Our target was a BrnT family toxin from an Acidobacteriota bacterium.

Target sequence: MFRWDESKREKVIAEHGVDFAGIEDVFDDPFGVYYDDFNHSGEEMRYAVIGKTARYGLVILIFSAQGEEIRFITARRAEKWMVKKYERQRKRY

Starting antibody Fv, numbered sequentially along each chain: VH: QVQLVQSGAEVKKPGASVKVSCKASGYTFSLYIMHWVRQAPGQGLEWMGWIKMLTGKTNFAQIFQGRVTLTRDTSISTAYMDLNRLKSDDTAVYYCARSDLLNNSEGYYGLDVWGAGTTVTVSS VL: DIQMTQSPSSLSASVGDRVTITCQASQDIYNYVNWYQQQPGKAPKLLIYDNSNLYTGVPSRFSGSGSGTDFTFTISSLQPEDIGTYYCQQNSLYSTFGGGTKLEIK

Predicted complex (target, then binder):
């Protein structure tokens, strides 16, 4: 179900301090905020989720989806505007 | 045309289970959340739960916890609602209805497209 | 969970009347309320999403207002086709509907 490139995983750890293997629980956050990557022409569709993880708190994960496979592309800790987006979603509860 | 087509009416005995299908067409299935809402005769709308088509993750109203299962088959753009241990007060029309998963465009958190409903009658 | 208290439970009005329906949430839901019309024998239809936004193709005589816990749905000039039952909905982790308002035309 979840997949990623191991060399990219290592790069994301080095650059962002976030391990793909430690953020699969972002999809368990019922308050997760989703958006597309602005309809990139001729490319695989990419999505973002802003959600809580046990290990890193609030993160953003960029991923692609094909059928029921989710491929992680990059991830990092949430920025200030992402926190605001998440808090707005949470207010729906 | 955006459309949700539901399976036909069901008559069940108490203690049985029912599985209602909802086939989607005319839109990108994986980018939506499917909700299930029921309506007993002469009563209001009762939300049962949702399933995110992208991830398969679900959430349920507390009163249905443990009795309802929501699933999907992305290869045929179809959502399913299973309700077990049926009782006579489960007699209702069961609707599927979609909402947008994505927040890119002022979020359509409304249930903008509904199926026509599936009547489930539970009688002794 | 968040309860939605809708009033009145029923009302009767004449063509051309201004109709007002209210919903009160048991806690602050910002502007995250939707409004639906259900005509007899039919599935519900979305009219208003996120308090004040008209869904595509919905006539401008329908509107929503309010914030926080108190929300109002208005039909500015009632038409014969506006019969049915109207529902408010908060749509979060555990969505809930109001009890409904049955609107009859005199």
């Amino acid at each position: 179900m979840f997949r990623w490139d191991e060399s990219k995983r290592e790069k994301v750890i080095a650059e962002h301090g976030v391990d793909f293997a430690g953020i699969e629980d972002v999809f368990d956050d019922p308050f997760g905020v989703y958006y597309d990557d602005f309809n990139h022409s001729g490319e695989e569709m990419r999505y973002a989720v802003i959600g809580k993880t046990a290990r890193y708190g609030l993160v953003i994960l960029i991923f692609s989806a094909q059928g029921e496979e989710i491929r992680f592309i990059t991830a990092r800790r949430a920025e200030k505007w992402m926190v605001k987006k998440y808090e707005r979603q949470r207010k729906r509860y | 045309q955006v459309q949700l087509v539901q399976s036909g009416a069901e008559v069940k005995k108490p203690g049985a289970s029912v599985k209602v299908s909802c086939k989607a067409s005319g839109y990108t299935f994986s980018l939506y959340i499917m909700h299930w809402v029921r309506q007993a005769p002469g009563q209001g709308l009762e939300w049962m739960g949702w399933i995110k088509m992208l991830t398969g993750k679900t959430n349920f109203a507390q009163i249905f916890q443990g009795r309802v299962t929501l699933t999907r088959d992305t290869s045929i753009s179809t959502a399913y609602m299973d309700l077990n241990r049926l009782k006579s007060d489960d007699t209702a029309v069961y609707y599927c209805a979609r909402s947008d998963l994505l927040n890119n465009s002022e979020g359509y958190y409304g249930l903008d497209v509904w199926g026509a409903g599936t009547t489930v009658t539970v009688s002794s | 969970d968040i309860q939605m208290t809708q009033s009145p439970s029923s009302l009767s009005a004449s063509v051309g009347d201004r109709v007002t329906i209210t919903c009160q949430a048991s806690q602050d839901i910002y502007n995250y309320v939707n409004w639906y019309q259900q005509q007899p024998g039919k599935a519900p239809k979305l009219l208003i999403y996120d308090n004040s936004n008209l869904y595509t193709g919905v006539p401008s005589r329908f509107s929503g207002s309010g914030s926080g816990t108190d929300f109002t749905f208005t039909i500015s000039s009632l038409q014969p086709e506006d019969i049915g039952t109207y529902y408010c909905q908060q749509n979060s982790l555990y969505s809930t509907f109001g009890g409904g308002t049955k609107l009859e035309i005199k």

Nothing here was measured in a lab: every structure and every outcome was a computer prediction.

## Design 1

We began with heavy K52P+Y109D and light Q27E. Heavy K52 grazed target D29, P30 and Y34, heavy Y109 lay against target R92, and light Q27 had no lasting contact.

Predicted engagement of the target persisted essentially unchanged, so the starting antibody remained the working design. None of the new residues held a contact, even the aspartate, which might have paired with R92. The old contacts apparently contributed little.

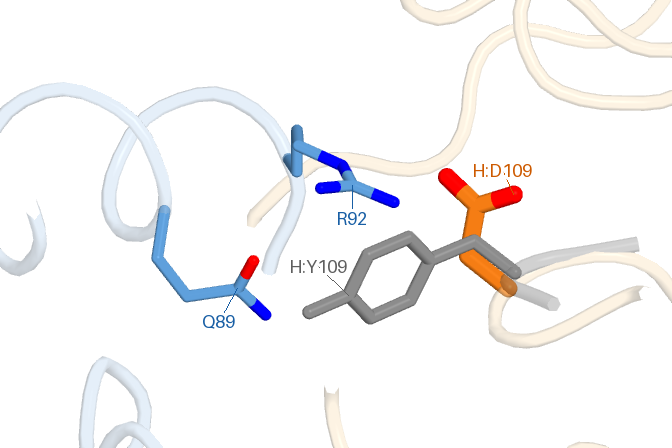
Heavy Y109D with target Q89 and R92, showing the old side chain in gray, the new one in orange and the target's residues in blue. Throughout, dashed lines are the polar contacts of just the one model drawn; the text follows the consensus of the predictions, so the two can differ.

## Design 2

Next came heavy L54I+N104L and light S92N. Heavy L54, in CDR-H2, rested on target Y34 and F63. Heavy N104 had no regular partner, and light S92 touched target Y93.

This variant was predicted to engage the target far less strongly than the working design, and was dropped. It had no reliable placement, leaving no contacts to explain the loss. Isoleucine branches closer to the backbone than leucine and may have fitted those aromatic rings poorly.

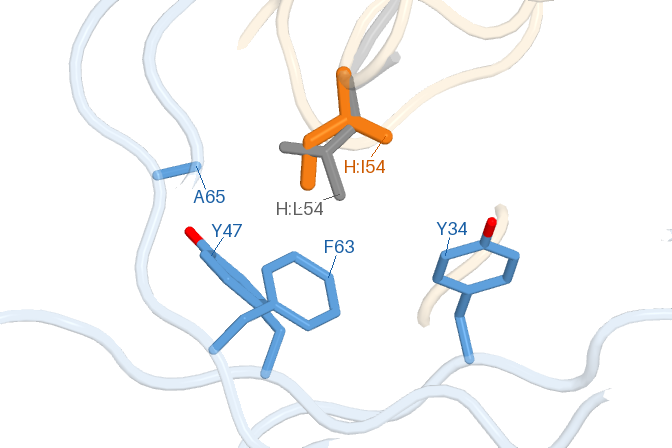
Heavy L54I, overlaid on the earlier pose, with target Y34, Y47, F63 and A65.

## Design 3

Heavy L31V+L54V shortened two leucines: L31 in CDR-H1, which lay on target Y47, and L54, on target Y34 and F63.

The expectation was much less avid binding, and both leucines stayed. Again, no trustworthy pose emerged. Valine is hydrophobic too, but perhaps lacked the reach at one or both sites.

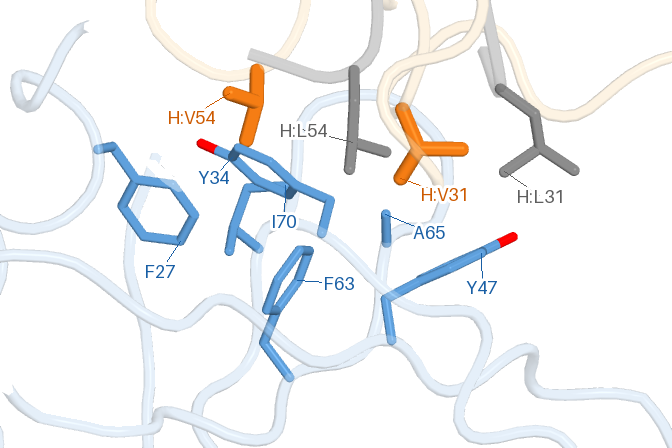
Heavy L31V+L54V with target F27, Y34, Y47, F63 and I70.

## Design 4

Heavy T28N+L31M changed CDR-H1, where T28 had no steady partner and L31 touched target Y47.

If I had to sum up the prediction, I'd say far better, and this became the working design. Heavy N28 hydrogen-bonded to target Y47 while M31 packed against it. Heavy L102 also reached Y47, and heavy L54 gained target F27 and I70. A polar partner and a flexible hydrophobic chain plausibly seated the antibody better on the target's strands, though I couldn't divide the credit.

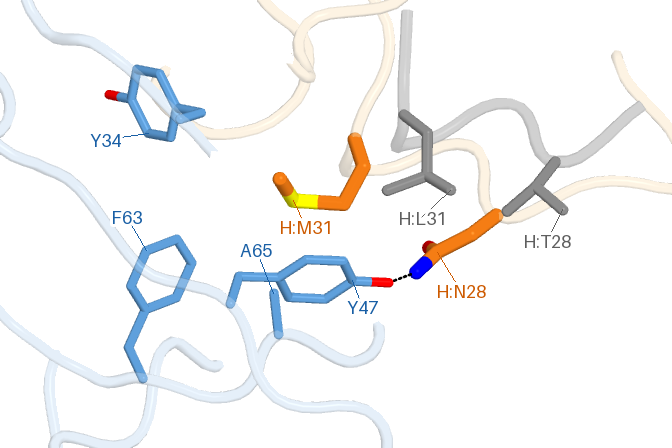
Heavy T28N+L31M with target Y34, Y47, F63 and A65.

## Design 5

Heavy N103Q+Y108P took us to CDR-H3. N103 touched target V33 and Y35 and made a backbone-to-backbone hydrogen bond with Y34. Both N103 and Y108 hydrogen-bonded to target Q89.

Predicted affinity was essentially unaltered, and neither mutation was kept. Glutamine preserved the asparagine's contacts, while proline traded the Q89 bond for packing on target R92. A backbone bond needs no particular side chain, which may explain the tolerance at heavy 103.

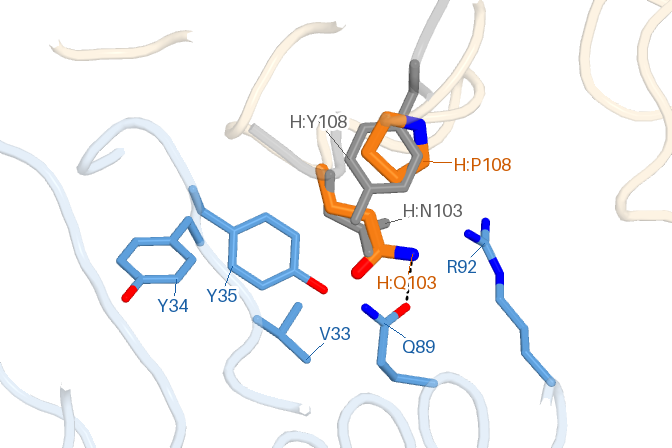
Heavy N103Q+Y108P with target V33, Y34, Y35, Q89 and R92.

## Design 6

In light Y32R+L93F, the old Y32 lay against target R92, and L93 against target Y93.

So here was the deal: predicted binding was worse, and we passed it over. Phenylalanine still touched Y93. The new arginine touched target R92 and Y93 but put two positive charges together, a plausible cost. Heavy N103 and Y109 also lost their hydrogen bonds to target Q89.

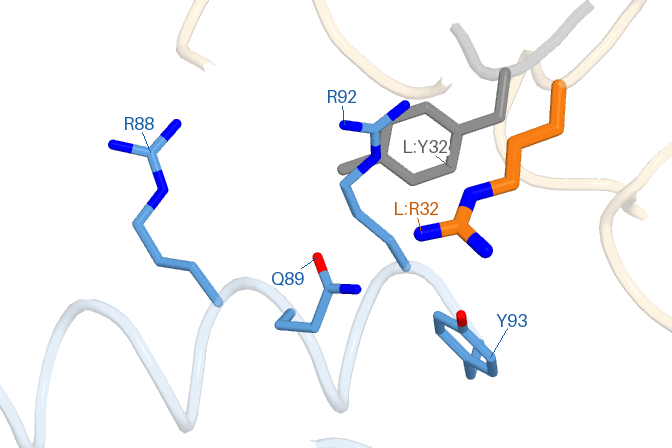
Light Y32R with target R88, Q89, R92 and Y93.

## Design 7

Heavy L54V came with light Y32L. By now heavy L54 nestled among target F27, Y34, F63 and I70, while light Y32 rested on target R92.

Modelled engagement waned, so the working design stood. Light L32 still touched R92, but heavy V54 retained only I70. The shorter side chain seemed unable to fill that aromatic patch, although losing the light-chain ring could also have mattered.

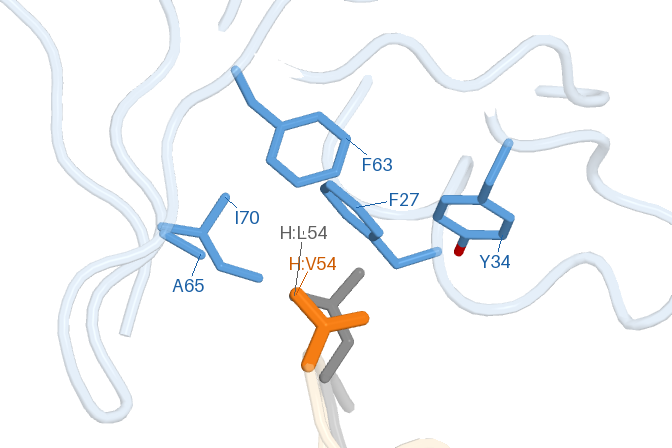
Heavy L54V with target F27, Y34, F63 and I70.

## Design 8

Heavy N103Q+Y108A revisited N103, which lay along target V33 to Y35. Both old residues hydrogen-bonded to target Q89.

This variant was predicted to engage about as strongly as the working design, and wasn't adopted. Glutamine kept V33 and the backbone bond to Y34, while alanine made no lasting contact. Both bonds to Q89 vanished, suggesting they were dispensable.

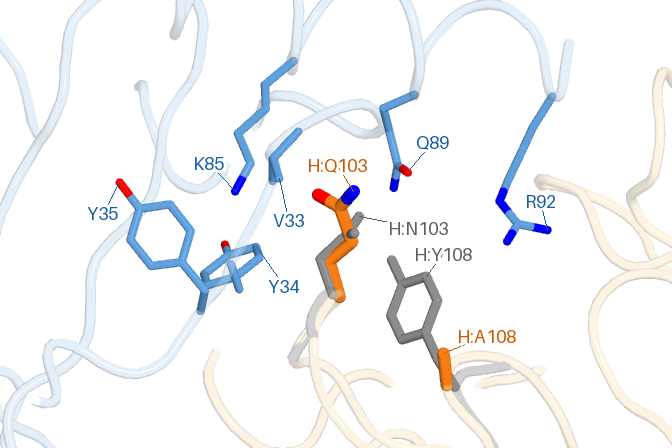
Heavy N103Q+Y108A with target V33, Y34, Y35 and Q89.

## Design 9

Then came heavy T55V+L102G+Y108F. T55 touched target F27, L102 covered target Y34, Y35, D36 and Y47, and Y108 bonded to target Q89.

The binder was expected to bind less avidly, and was set aside. Heavy V55 added target I70 and F108 leaned on target R92, but G102 merely brushed target V33 and Y34. Since heavy 108 had tolerated larger changes, I suspected the lost leucine: glycine offers no side chain and can loosen a loop.

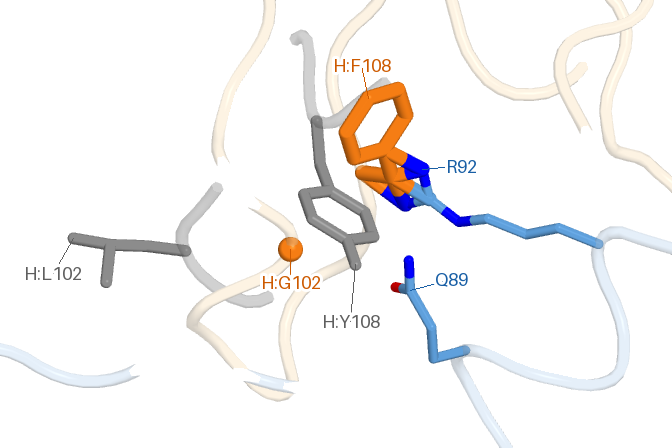
Heavy L102G+Y108F, with the old binder overlaid on the new pose, and target Q89 and R92.

## Design 10

Heavy M31L restored the original leucine where methionine met target Y47, and light Y32D replaced the ring beside target R92.

In a word, the prediction was worse, so neither was kept. Light D32 formed a salt bridge with R92, and heavy L31 still touched Y47. However, heavy N28 lost its bond to Y47, and heavy L54 lost target F27 and I70. That reversal of earlier gains hinted that methionine helped seat the heavy chain.

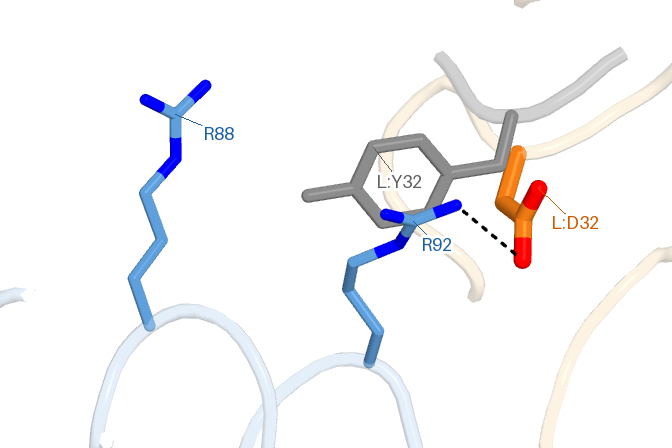
Light Y32D with target R88 and R92.

## Design 11

Heavy L54N+L102P replaced the leucine among target F27, Y34, F63 and I70, and the one covering target Y34 to D36 and Y47.

Predicted affinity was severely compromised, and the pair was discarded. With no dependable pose, I could only infer why. Asparagine is polar for so hydrophobic a patch, and proline might have distorted CDR-H3 beside its backbone bond to target Y34.

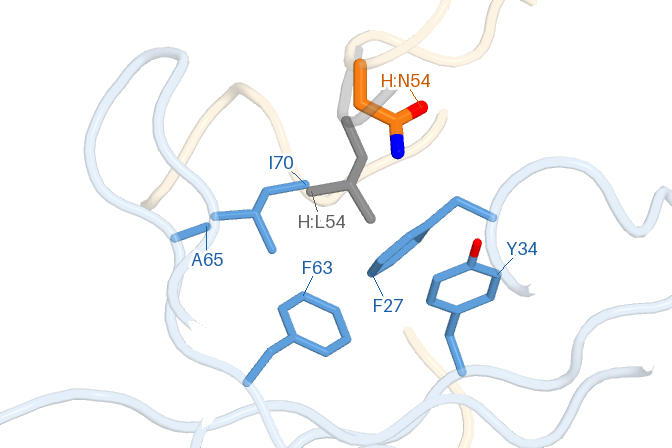
Heavy L54N with target F27, Y34, F63 and I70.

## Design 12

Here we had heavy L101V+Y109L and light Y32M. Heavy L101 touched target Y34, and light Y32 touched target R92. Heavy Y109 packed against target R92 and Y93 and hydrogen-bonded to Q89 and Y93.

The upshot was weaker predicted binding, and we moved on without them. Heavy V101 and light M32 kept their partners, while heavy L109 made no steady contact. Because an aspartate at 109 had been tolerated earlier, the other mutations were suspects too.

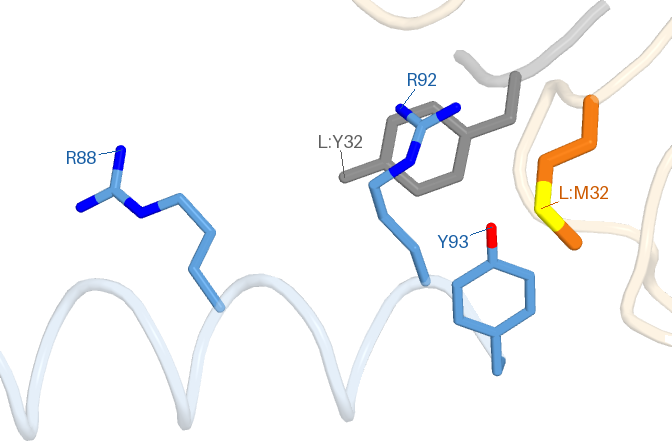
Light Y32M with target R88, R92 and Y93.

## Design 13

Heavy N104Q was paired with light L93R. The asparagine touched target Y35, and the leucine touched target Y93.

Predicted engagement weakened, and the working design stayed. Both contacts survived, and heavy Q104 even added a hydrogen bond to target D36, so the contacts didn't explain the decline. Arginine may have been a poor substitute for leucine so near the target's positively charged helix.

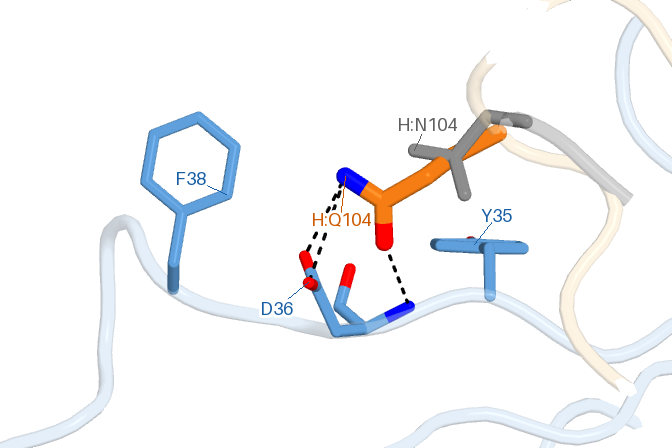
Heavy N104Q with target Y35, D36 and F38.

## Design 14

Light S92D+L93Y changed neighbouring CDR-L3 residues, both resting on target Y93.

The variant engaged less strongly in the prediction and wasn't retained. Both new residues touched target Y93, and the tyrosine added a backbone hydrogen bond there and packing on target P30. Elsewhere, heavy K57 lost its salt bridge to target D28, heavy Y109 its bond to target Q89, and light Y30 its contact with target K91. Perhaps the bulkier loop shifted the fit.

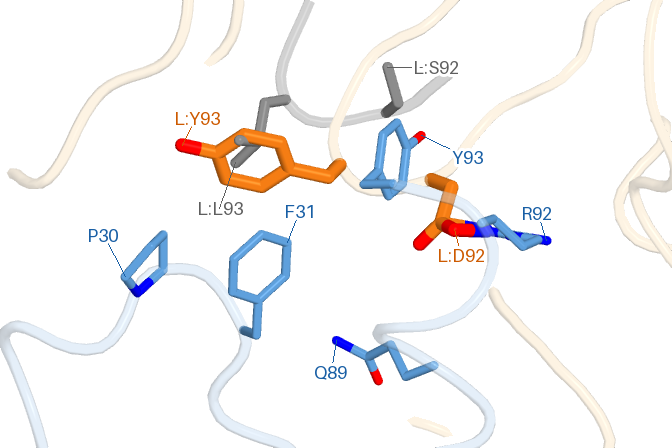
Light S92D+L93Y with target P30, F31, R92 and Y93.

## Design 15

In heavy N28R+Y109H, the old N28 hydrogen-bonded to target Y47, and Y109 contacted target Q89, R92 and Y93.

This binder was expected to bind more avidly, and became the working design. Heavy R28 kept the Y47 bond, while H109 only skimmed R92. In the framework, heavy R72 formed a salt bridge with target E68, and heavy T74 packed against it. Added positive charge may have suited this acidic neighbourhood, but neither mutation was tested alone.

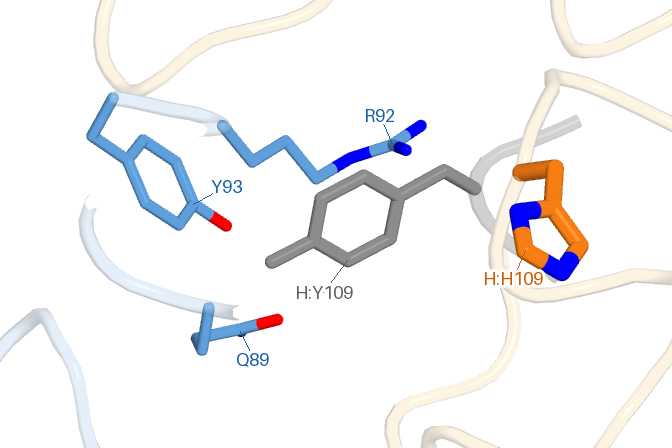
Heavy Y109H with target Q89, R92 and Y93.

## Design 16

Next were heavy L54G and light L93T. Heavy L54 now sat on target F27, F63 and I70, and light L93 on target P30, F31 and Y93.

My summary of this prediction would be far worse, and both leucines remained. No credible pose was found. Stripping hydrophobic bulk from two separate patches probably left too little to anchor the antibody.

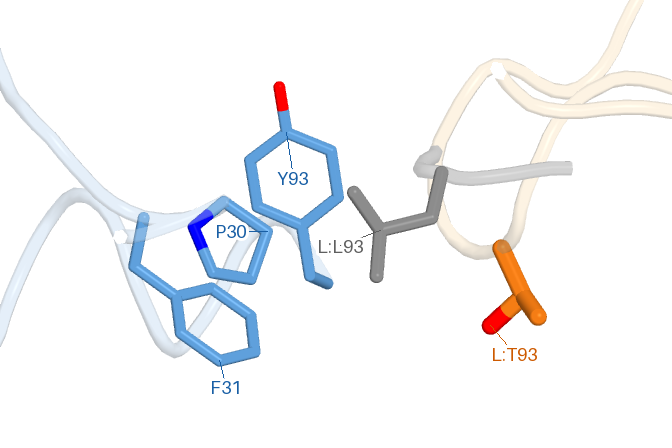
Light L93T, overlaid on the earlier pose, with target P30, F31 and Y93.

## Design 17

Heavy S30L+N103Q came with light N91D. Heavy S30 grazed target A65 and G67, heavy N103 contacted target V33, Y34 and Q89, and light N91 brushed target R92.

Predicted affinity was about the same, and nothing was carried forward. Heavy L30 packed on A65, and Q103 kept the strand contacts but lost Q89. Salt bridges joined light D91 to target R92 and heavy R28 to target D36. Their benefit may have been offset by the cost of shedding water.

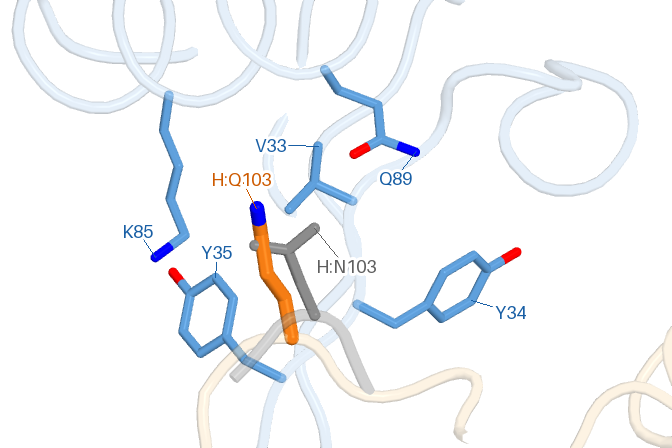
Heavy N103Q with target V33, Y34, Y35 and Q89.

## Design 18

Heavy T55A+K57L was combined with light N91D. Heavy T55 lay on target F27, heavy K57 now only grazed target D28, and light N91 brushed target R92.

Here was the deal: predicted binding was better, and all three were kept. Heavy A55 held F27, and L57 packed on target D28 and P30. Heavy K52 gained a hydrogen bond to P30's backbone, and heavy L54 regained target Y34, although the framework contacts with target E68 from design 15 were lost. Light D91 made no salt bridge this time, so a snugger CDR-H2 seemed the likelier explanation.

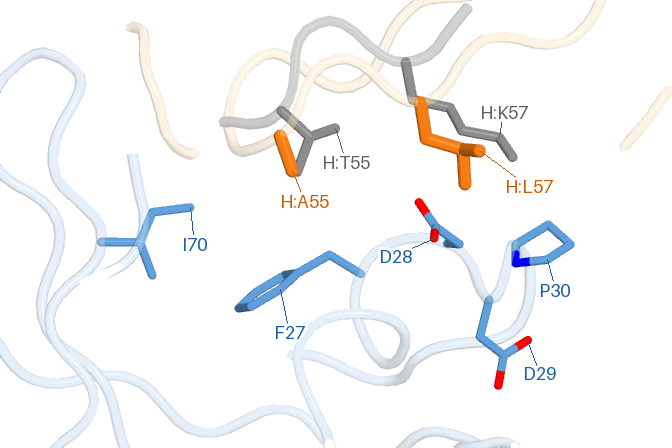
Heavy T55A+K57L with target F27, D28, P30 and I70.

## What the predictions favored

Design 18 was the overall best, with far better predicted binding than the start. It carried heavy T28R+L31M+T55A+K57L+Y109H and light N91D.

Its sequence: VH: QVQLVQSGAEVKKPGASVKVSCKASGYRFSMYIMHWVRQAPGQGLEWMGWIKMLAGLTNFAQIFQGRVTLTRDTSISTAYMDLNRLKSDDTAVYYCARSDLLNNSEGYHGLDVWGAGTTVTVSS VL: DIQMTQSPSSLSASVGDRVTITCQASQDIYNYVNWYQQQPGKAPKLLIYDNSNLYTGVPSRFSGSGSGTDFTFTISSLQPEDIGTYYCQQDSLYSTFGGGTKLEIK

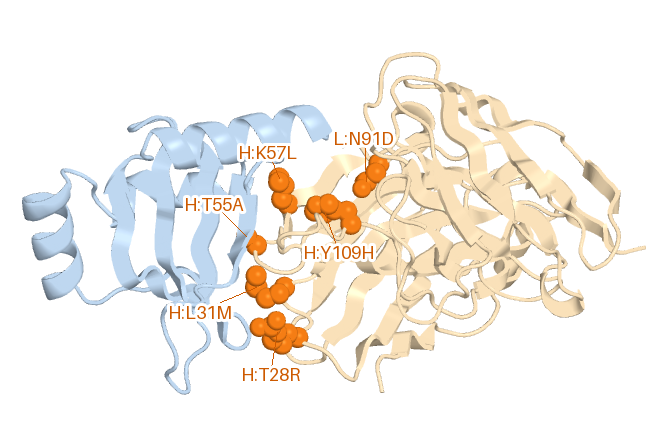
The final complex, with the target in pale blue, the binder in pale orange and side chains that differ from the start as orange spheres.

So what did this target want? Mostly grouped mutations made individual credit uncertain, but the predictions favored hydrophobic coverage of its strands: leucine at heavy 54 against target F27, Y34, F63 and I70, and leucines at heavy 101 and 102 around target Y34. Heavy 103 supplied a backbone bond with either asparagine or glutamine. At target Y47, they favored methionine at heavy 31 and a hydrogen-bonding side chain at heavy 28. Along target F27 to P30, they favored alanine at heavy 55 together with leucine at 57.

On the light chain, they favored keeping Y32 and the D50 salt bridge at target R92, and L93 against target P30, F31 and Y93. Heavy 108 and 109 were more forgiving.

They argued against shortening, reshaping or adding polarity to heavy L54, putting glycine or proline at heavy 102, and placing positive charge beside target R92. Extra hydrogen bonds and salt bridges were no guarantee of better predicted binding.